# Side-chain changes in a minibinder against an archaeal NUDIX domain-containing protein

Target sequence: MNDEEELVACVKLEGGNVIIYPLSRGEAHKFNVPHIVVRVLGFNRDGLLLVQKRSKLKKSNPGKYTDTASGHVSPHEASSLTGLASAARRELLEEMGVDGEISFFTGPIYDEEDNEVNYAFLALINSTPAFGSEVDPEGSGFKTPSELREMLSSQPFVHIAKFLWEMFLEKYPCLDDVKRLASGFRSAVPGKDLRKDLASLLTPRQSG

Starting binder sequence: RIRRRLRVRFREGVFLSLVDPDDDPGYDFTVYVIEPPGREPDPLNPDPERDRVVIVLPSGGMVYVRASQVTLTDADDQ

Predicted starting complex, target first:
């Protein structure tokens, strides 16, 4: 499959209005067009965090550690946070071979370097991963919070994933905190219209 | 990691649809500076090529940029 022909959800501000529109992934990257990406931070009931290491064969960020799963979204998925949560579950399944309860974590985060508008989700994972072909099976897997903290200080990470994992560890610093998160975890995704979020991100601030 | 309230001036190429960067007086934001492994934090003197800066907007949205994309000064040094 040619990922460069995949349609992605691009964003622009036009006349004070947020427009979400399709472009091919190749064109979005070629012309540096802001586009929406979902990211997943996965954990299990034992308090472990599922960390992906990218295959060394990947064109971008080869061999770097990253979030649990991530990917571009189609314009149809980008109508609401609920649609983005569905995309997050799809990417988790495609890349890591698992499904799970999904809850909204944080976003939007505009990554200017890659022109990506990131929305991040938490996923409770109850099964054993089956790594996709673009995932390094030797480096990927469940890590303790302590192991991940060490990795974040010593290993190369995709830069936005490093920020997201650090934000996660500020809220859930040790294995018992992650276990506690897991014990009451339920799918919780606001039915929020993304255009309002994106307008706030894109609009210059005005003082009164 | 390192959270500070800093005055941020955005340079050209930042997505936010801000007014001309040369005319921008700067805005006070909560800022995180993200350093690569093995580098000690210096939030007022980030490495323009290696460090990243996360700017928290009043809306709660965030902008993640290279340190070269912004100028950071202490908000209290008005």
């Amino acid at each position: 499959m040619n990922d460069e022909e995949e349609l992605v959800a691009c964003v622009k501000l036009e006349g004070g209005n947020v427009i979400i529109y399709p472009l091919s992934r190749g064109e979005a990257h070629k012309f540096n067009v802001p586009h929406i990406v979902v990211r997943v931070l996965g954990f299990n009931r034992d308090g472990l965090l599922l960390v992906q290491k990218r295959s060394k064969l990947k064109k971008s960020n080869p061999g770097k550690y990253t979030d649990t799963a991530s990917g571009h979204v189609s314009p149809h998925e980008a109508s609401s946070l609920t649609g983005l949560a569905s995309a997050a579950r799809r990417e988790l399944l495609e890349e890591m071979g698992v499904d799970g309860e999904i809850s909204f974590f944080t976003g939007p985060i505009y990554d200017e370097e890659d022109n990506e508008v990131n929305y991040a989700f938490l996923a409770l994972i109850n099964s054993t991963p089956a790594f996709g072909s673009e995932v390094d099976p030797e480096g990927s897997g469940f890590k303790t919070p302590s192991e991940l903290r060490e990795m974040l200080s010593s290993q190369p990470f995709v830069h936005i994933a490093k920020f997201l994992w650090e934000m996660f560890l500020e809220k859930y610093p040790c294995l018992d905190d992650v276990k506690r998160l897991a014990s009451g975890f339920r799918s919780a995704v606001p039915g929020k219209d993304l255009r309002k979020d994106l307008a706030s991100l894109l609009t210059p601030r005005q003082s009164g | 990691r390192i959270r500070r309230r800093l005055r941020v001036r955005f340079r050209e190429g930042v997505f936010l649809s801000l007014v001309d960067p040369d005319d921008d007086p700067g805005y006070d934001f909560t800022v995180y500076v993200i350093e690569p492994p093995g580098r000690e934090p210096d939030p007022l003197n980030p490495d323009p090529e290696r460090d990243r800066v996360v700017i928290v907007l009043p809306s709660g949205g965030m902008v993640y940029v290279r340190a070269s994309q912004v100028t950071l000064t202490d908000a209290d040094d008005q």

All structures and binding effects described here, however plausible, are computed rather than measured.

## F15Q+V63D

The binder changes F15Q+V63D are predicted to weaken binding greatly. In the parent, here the starting design, loop residue F15 rests against target Y110 and L202, while V63 in strand 4 only grazes target Y110 and L201. The mutant cannot be placed reliably on the target. Polar groups may suit this largely nonpolar patch poorly, but either change could be responsible.

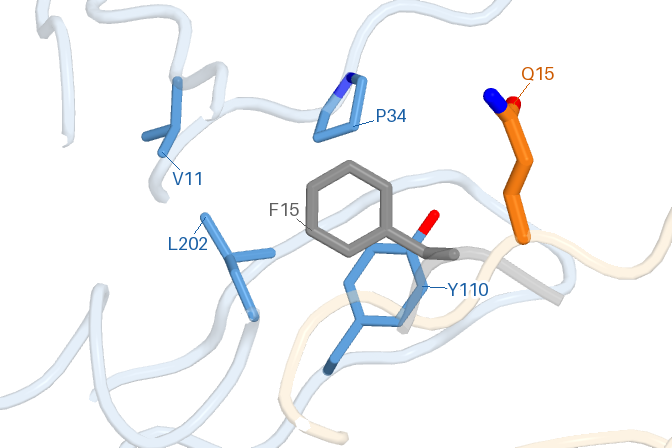
F15Q overlaid on the parent's pose, with the old side chain gray, the new one orange, and target V11, P34, Y110 and L202 blue. Throughout, dashed lines are the polar contacts of just the one model drawn; the description keeps to bonds found in a majority of the models.

## V63R+Y64E

V63R+Y64E scores far below the parent. Binder Y64 pairs its backbone with target Y110 and E112, lies against target D111, H159 and I160, and hydrogen-bonds to the H159 backbone. No dependable binding mode emerges for the mutant, perhaps because charged side chains are costly to bury beside the paired strands.

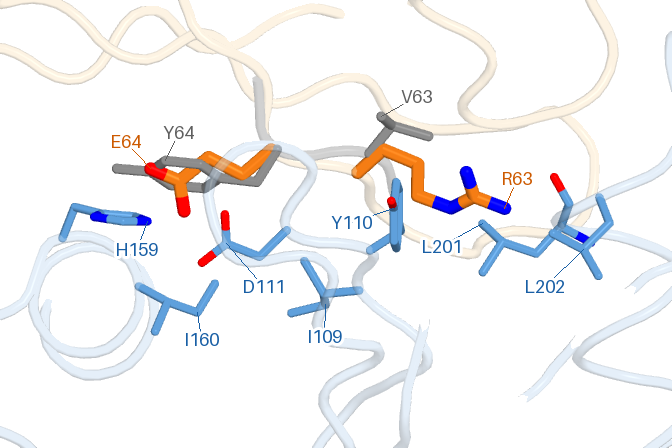
V63R+Y64E overlaid on the parent's pose, near target I109, Y110, D111, H159, I160 and L201.

## L57W+Y64N

The mutant L57W+Y64N comes out behind in the prediction. Binder L57 normally touches target L201, where tryptophan may be too bulky, and asparagine gives up the broad ring surface of Y64. The mutant's placement is uncertain, so both explanations are tentative.

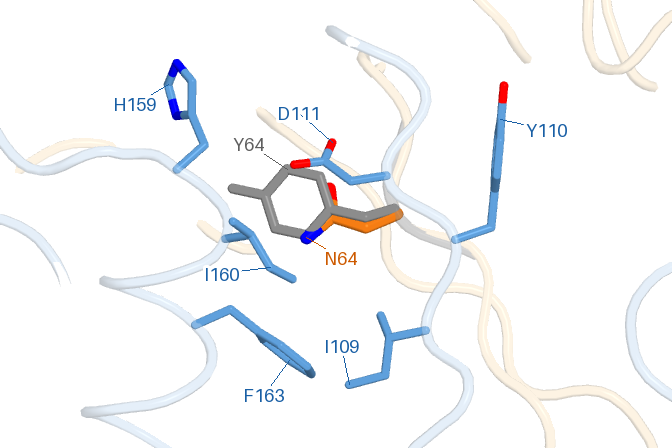
Y64N with target I109, Y110, D111, H159, I160 and F163.

## G38T

G38T is predicted to be harmless but brings no gain. Neither glycine nor threonine makes a lasting target contact from this loop, and the starting design remains the parent.

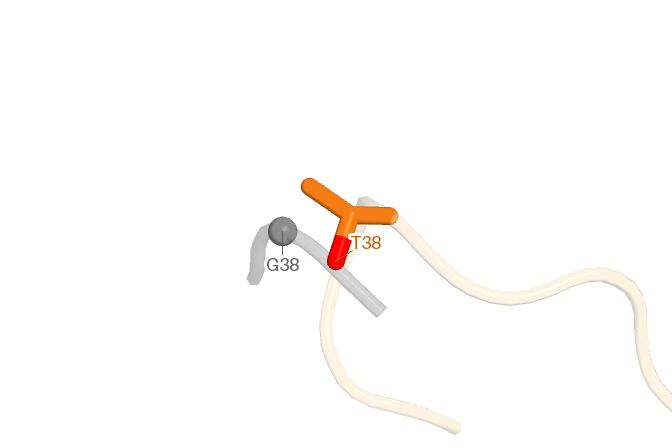
G38T, with no target residue close enough to be drawn.

## P37I+V54W

Together, P37I+V54W are predicted to diminish binding. In the parent, P37 meets target S153 and V54 meets target F163. The mutant has no trustworthy modelled position. Tryptophan may crowd that phenylalanine, or losing proline may loosen the binder's loop.

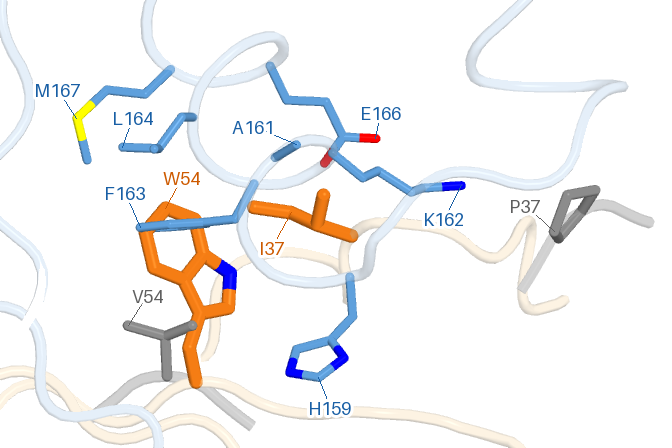
P37I+V54W overlaid on the parent's pose, beside target H159, K162, F163, E166 and M167.

## L57D+M62L

L57D+M62L is predicted to be very harmful. Binder M62 pairs its backbone with target P108 and Y110 and nestles among target I109, F163 and M167. Branched leucine may fit there less well than flexible methionine, while aspartate at binder position 57 would bring charge toward target L201. With no reliable complex for the mutant, these remain inferences.

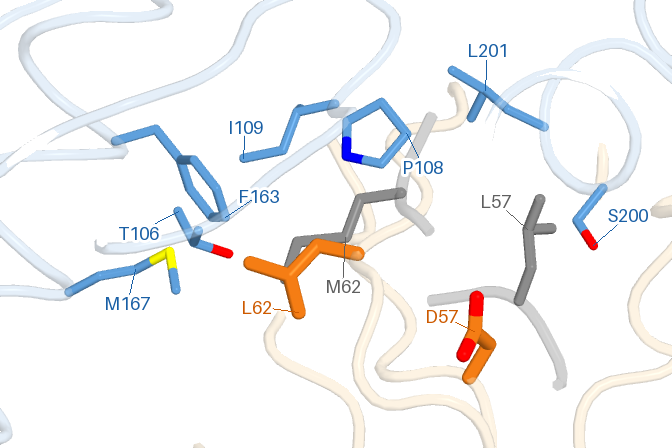
L57D+M62L with target P108, I109, F163, M167, S200 and L201.

## L57Y+P58I

With L57Y+P58I, the design falls far behind in the prediction, and its placement is unresolved. The parent's P58 has no steady target contact, but may shape the loop that holds binder L57 against target L201. Each replacement of L57 comes with another change, so its own cost is unknown.

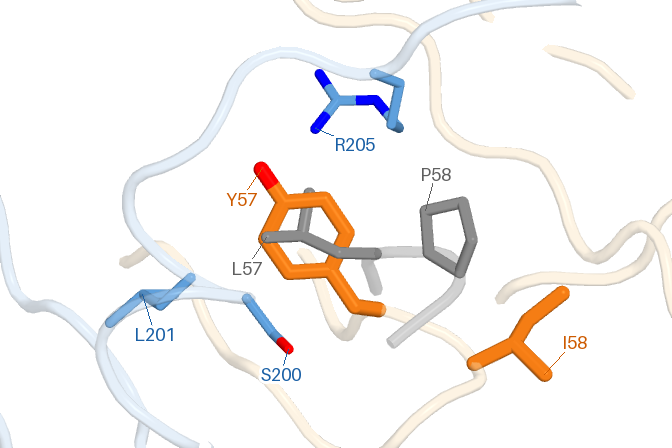
L57Y+P58I overlaid on the parent's pose, near target S200, L201 and R205.

## Y64I

Y64I is predicted to strengthen binding greatly, and the mutant becomes the parent. Isoleucine keeps the backbone hydrogen bonds to target Y110 and E112, but lies against target I109 instead of reaching H159 and I160. A nonpolar, β-branched side chain favors strand geometry and probably fits this site more easily than tyrosine.

Elsewhere, binder R3 gains a salt bridge to target E170, binder G38 forms a backbone hydrogen bond with target S153, and binder P37 moves from target S153 to Q155.

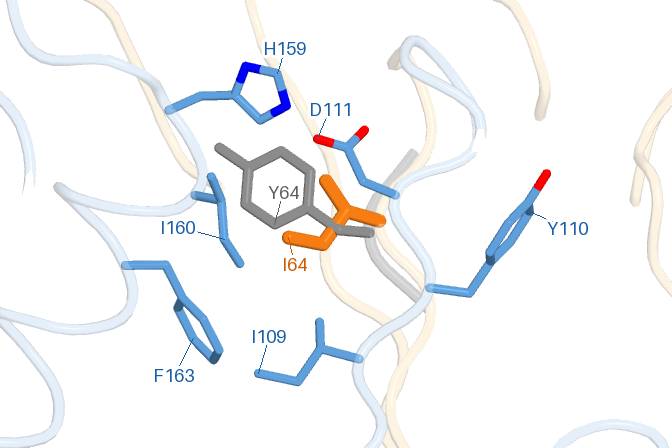
Y64I with target I109, Y110, D111, H159, I160 and F163.

## R1L+D24L

R1L+D24L scores above the parent, and both changes are carried forward. Binder R1 touches target F163 and E166, hydrogen-bonds to the F163 backbone and forms a salt bridge with target E170. Leucine gives up the polar bonds but keeps the packing and extends it to target M167, suggesting that this helix face welcomes a nonpolar partner. Binder position 24 has no steady contact before or after.

The binder also shifts: its F15 leaves target Y110, E112 and L202, its L16 reaches target E112, and its S17 engages target P34 and Y110. The gain cannot be assigned to either change alone.

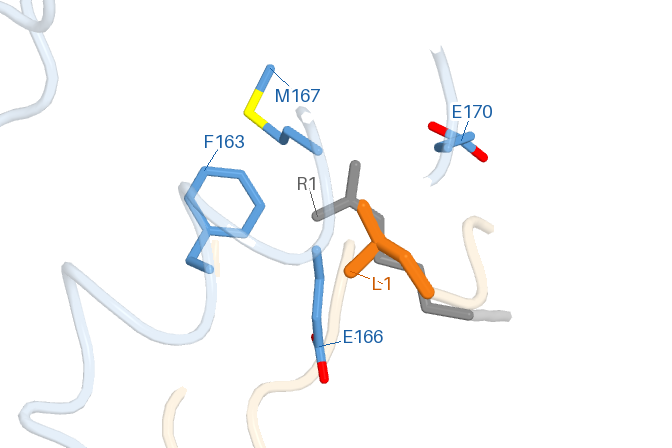
R1L with target F163, E166, M167 and E170.

## R52K+G61F

R52K+G61F comes out level in the prediction and is not kept. Lysine preserves arginine's salt bridge to target E113 and its contact with target H159. Phenylalanine trades glycine's backbone hydrogen bond to target S200 for contact with target P108, Y110, L201 and L202. Meanwhile, binder S59 moves from target S200 to L201, which binder L57 no longer touches. Gains and losses may cancel.

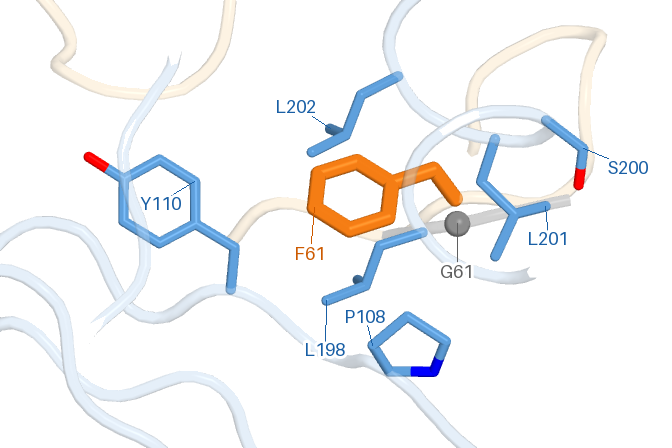
G61F with target P108, Y110, S200, L201 and L202.

## S59Y

Predicted binding is essentially unchanged by S59Y, so the parent stays. Serine touches target S200 and hydrogen-bonds to its backbone, whereas tyrosine loses that bond and spreads across target S200, L202, T203 and P204. Binder D23 gains a hydrogen bond to target T203, but binder G38 loses its bond to target S153. The wider contact appears only to offset what is lost.

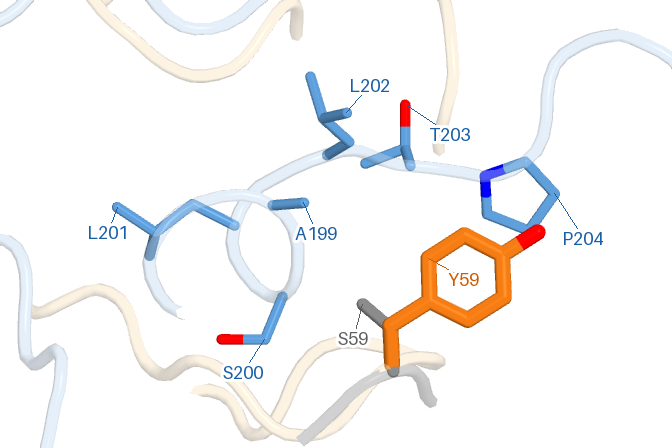
S59Y with target S200, L202, T203 and P204.

## D23L

D23L scores about the same as the parent and is set aside. A salt bridge to target R205 gives way to contact with target T203, apparently an even exchange.

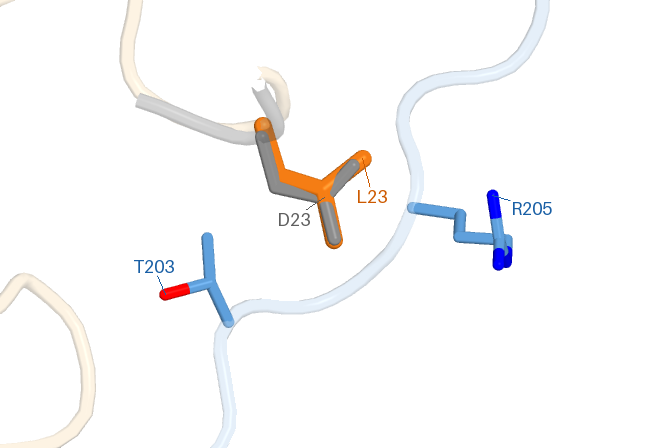
D23L with target T203 and R205.

## D23Y+G38N

D23Y+G38N is predicted to be neither helpful nor harmful, and the parent is retained. Tyrosine replaces the salt bridge to target R205 with a hydrogen bond and packing against the same residue. Asparagine keeps glycine's backbone bond to target S153, so that bond does not seem to require glycine.

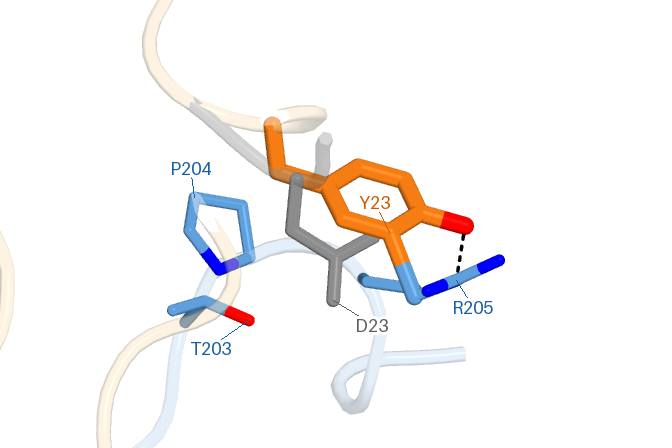
D23Y with target T203, P204 and R205.

## E35P+G61A

E35P+G61A is predicted to boost binding and becomes the parent. Proline retains glutamate's backbone hydrogen bond to target K162 and may stiffen the loop. Alanine loses glycine's backbone bond to target S200 but fits against target P108, S200 and L201, and binder M62 gains contact with target M167. Unlike the F61 mutant, this one keeps binder L57 in place, so a methyl group may fill the space with less disruption. Neither change is tested alone.

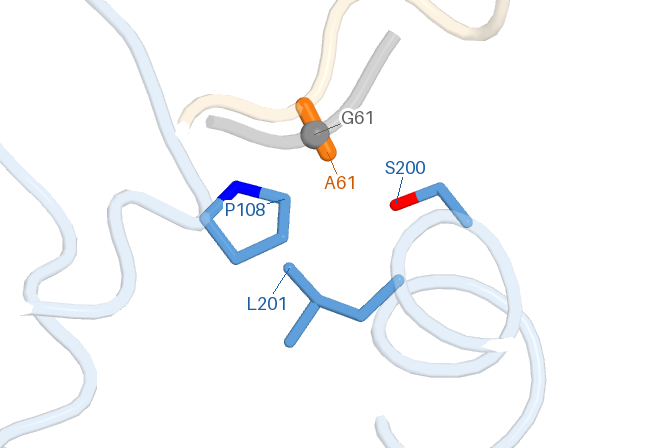
G61A with target P108, S200 and L201.

## P25D+Q69F

The mutant P25D+Q69F comes out ahead in the prediction and is carried forward. Glutamine's hydrogen bond to target E112 is replaced by a ring lying against that residue, perhaps along its aliphatic stem. Binder S17 gains a hydrogen bond to target N115, and binder L18 and R66 gain backbone hydrogen bonds to target Y110 and E112, respectively, although binder I64 loses a contact with target D111. Binder position 25 has no steady target contact in either form, but could contribute through loop shape.

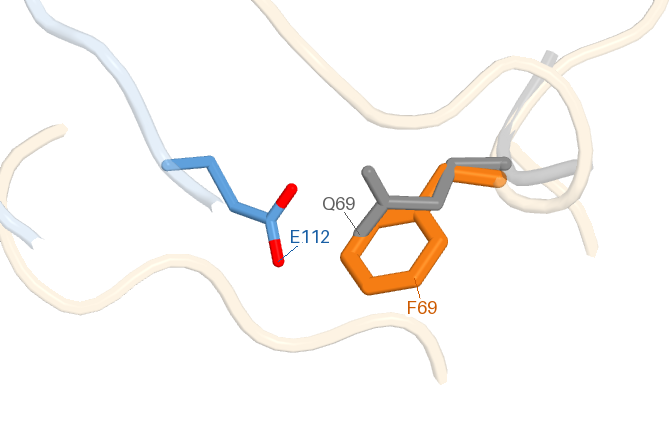
Q69F with target E112.

## F29I+R66M

F29I+R66M is predicted to weaken binding and is not adopted. Binder R66 makes a salt bridge and a backbone hydrogen bond to target E112 and rests against target E113, whereas methionine merely brushes E113. The hydrogen bonds just gained by binder S17 and L18 also disappear. Losing a positive charge beside these glutamates is a plausible cause, though F29I, which has no steady target contact, could act through the fold.

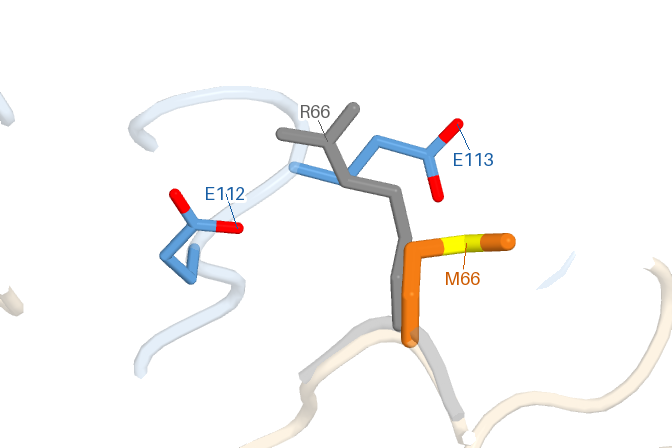
R66M with target E112 and E113.

## The final design

The best design carries R1L+D24L+P25D+E35P+G61A+Y64I+Q69F. It scores far above the start, and its interface is predicted with confidence.

Final binder sequence: LIRRRLRVRFREGVFLSLVDPDDLDGYDFTVYVIPPPGREPDPLNPDPERDRVVIVLPSGAMVIVRASFVTLTDADDQ

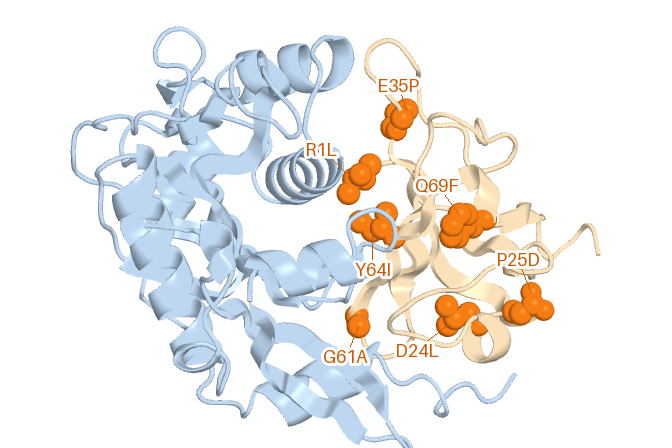
The final complex, with the target pale blue, the binder pale orange, and side chains that differ from the start as orange spheres.

## What this target wants from a binder

The predictions favor a binder strand whose positions 62 and 64 pair with the backbone of target P108, Y110 and E112. The clearest preference is for compact, nonpolar isoleucine over tyrosine at 64, against target I109. Nearby, hydrophobic binder residues L1, Y32, I34, V54 and M62 cover target F163, while binder L57 and a small A61 meet target L201.

At target E112 and E113, the favored design offers positive charges at 52 and 66 and an aromatic ring at 69. Its residues 16–19 lie around target Y110, and its backbone at 35 and 38 bonds to target K162 and S153. Binder positions 23, 38 and 59 tolerate the replacements tried, without gain.

The predictions disfavor charged or strongly polar residues at binder positions 63 and 64, added bulk at 54, replacement of L57 or M62, and loss of the charge at 66, although each of these warnings rests on paired changes.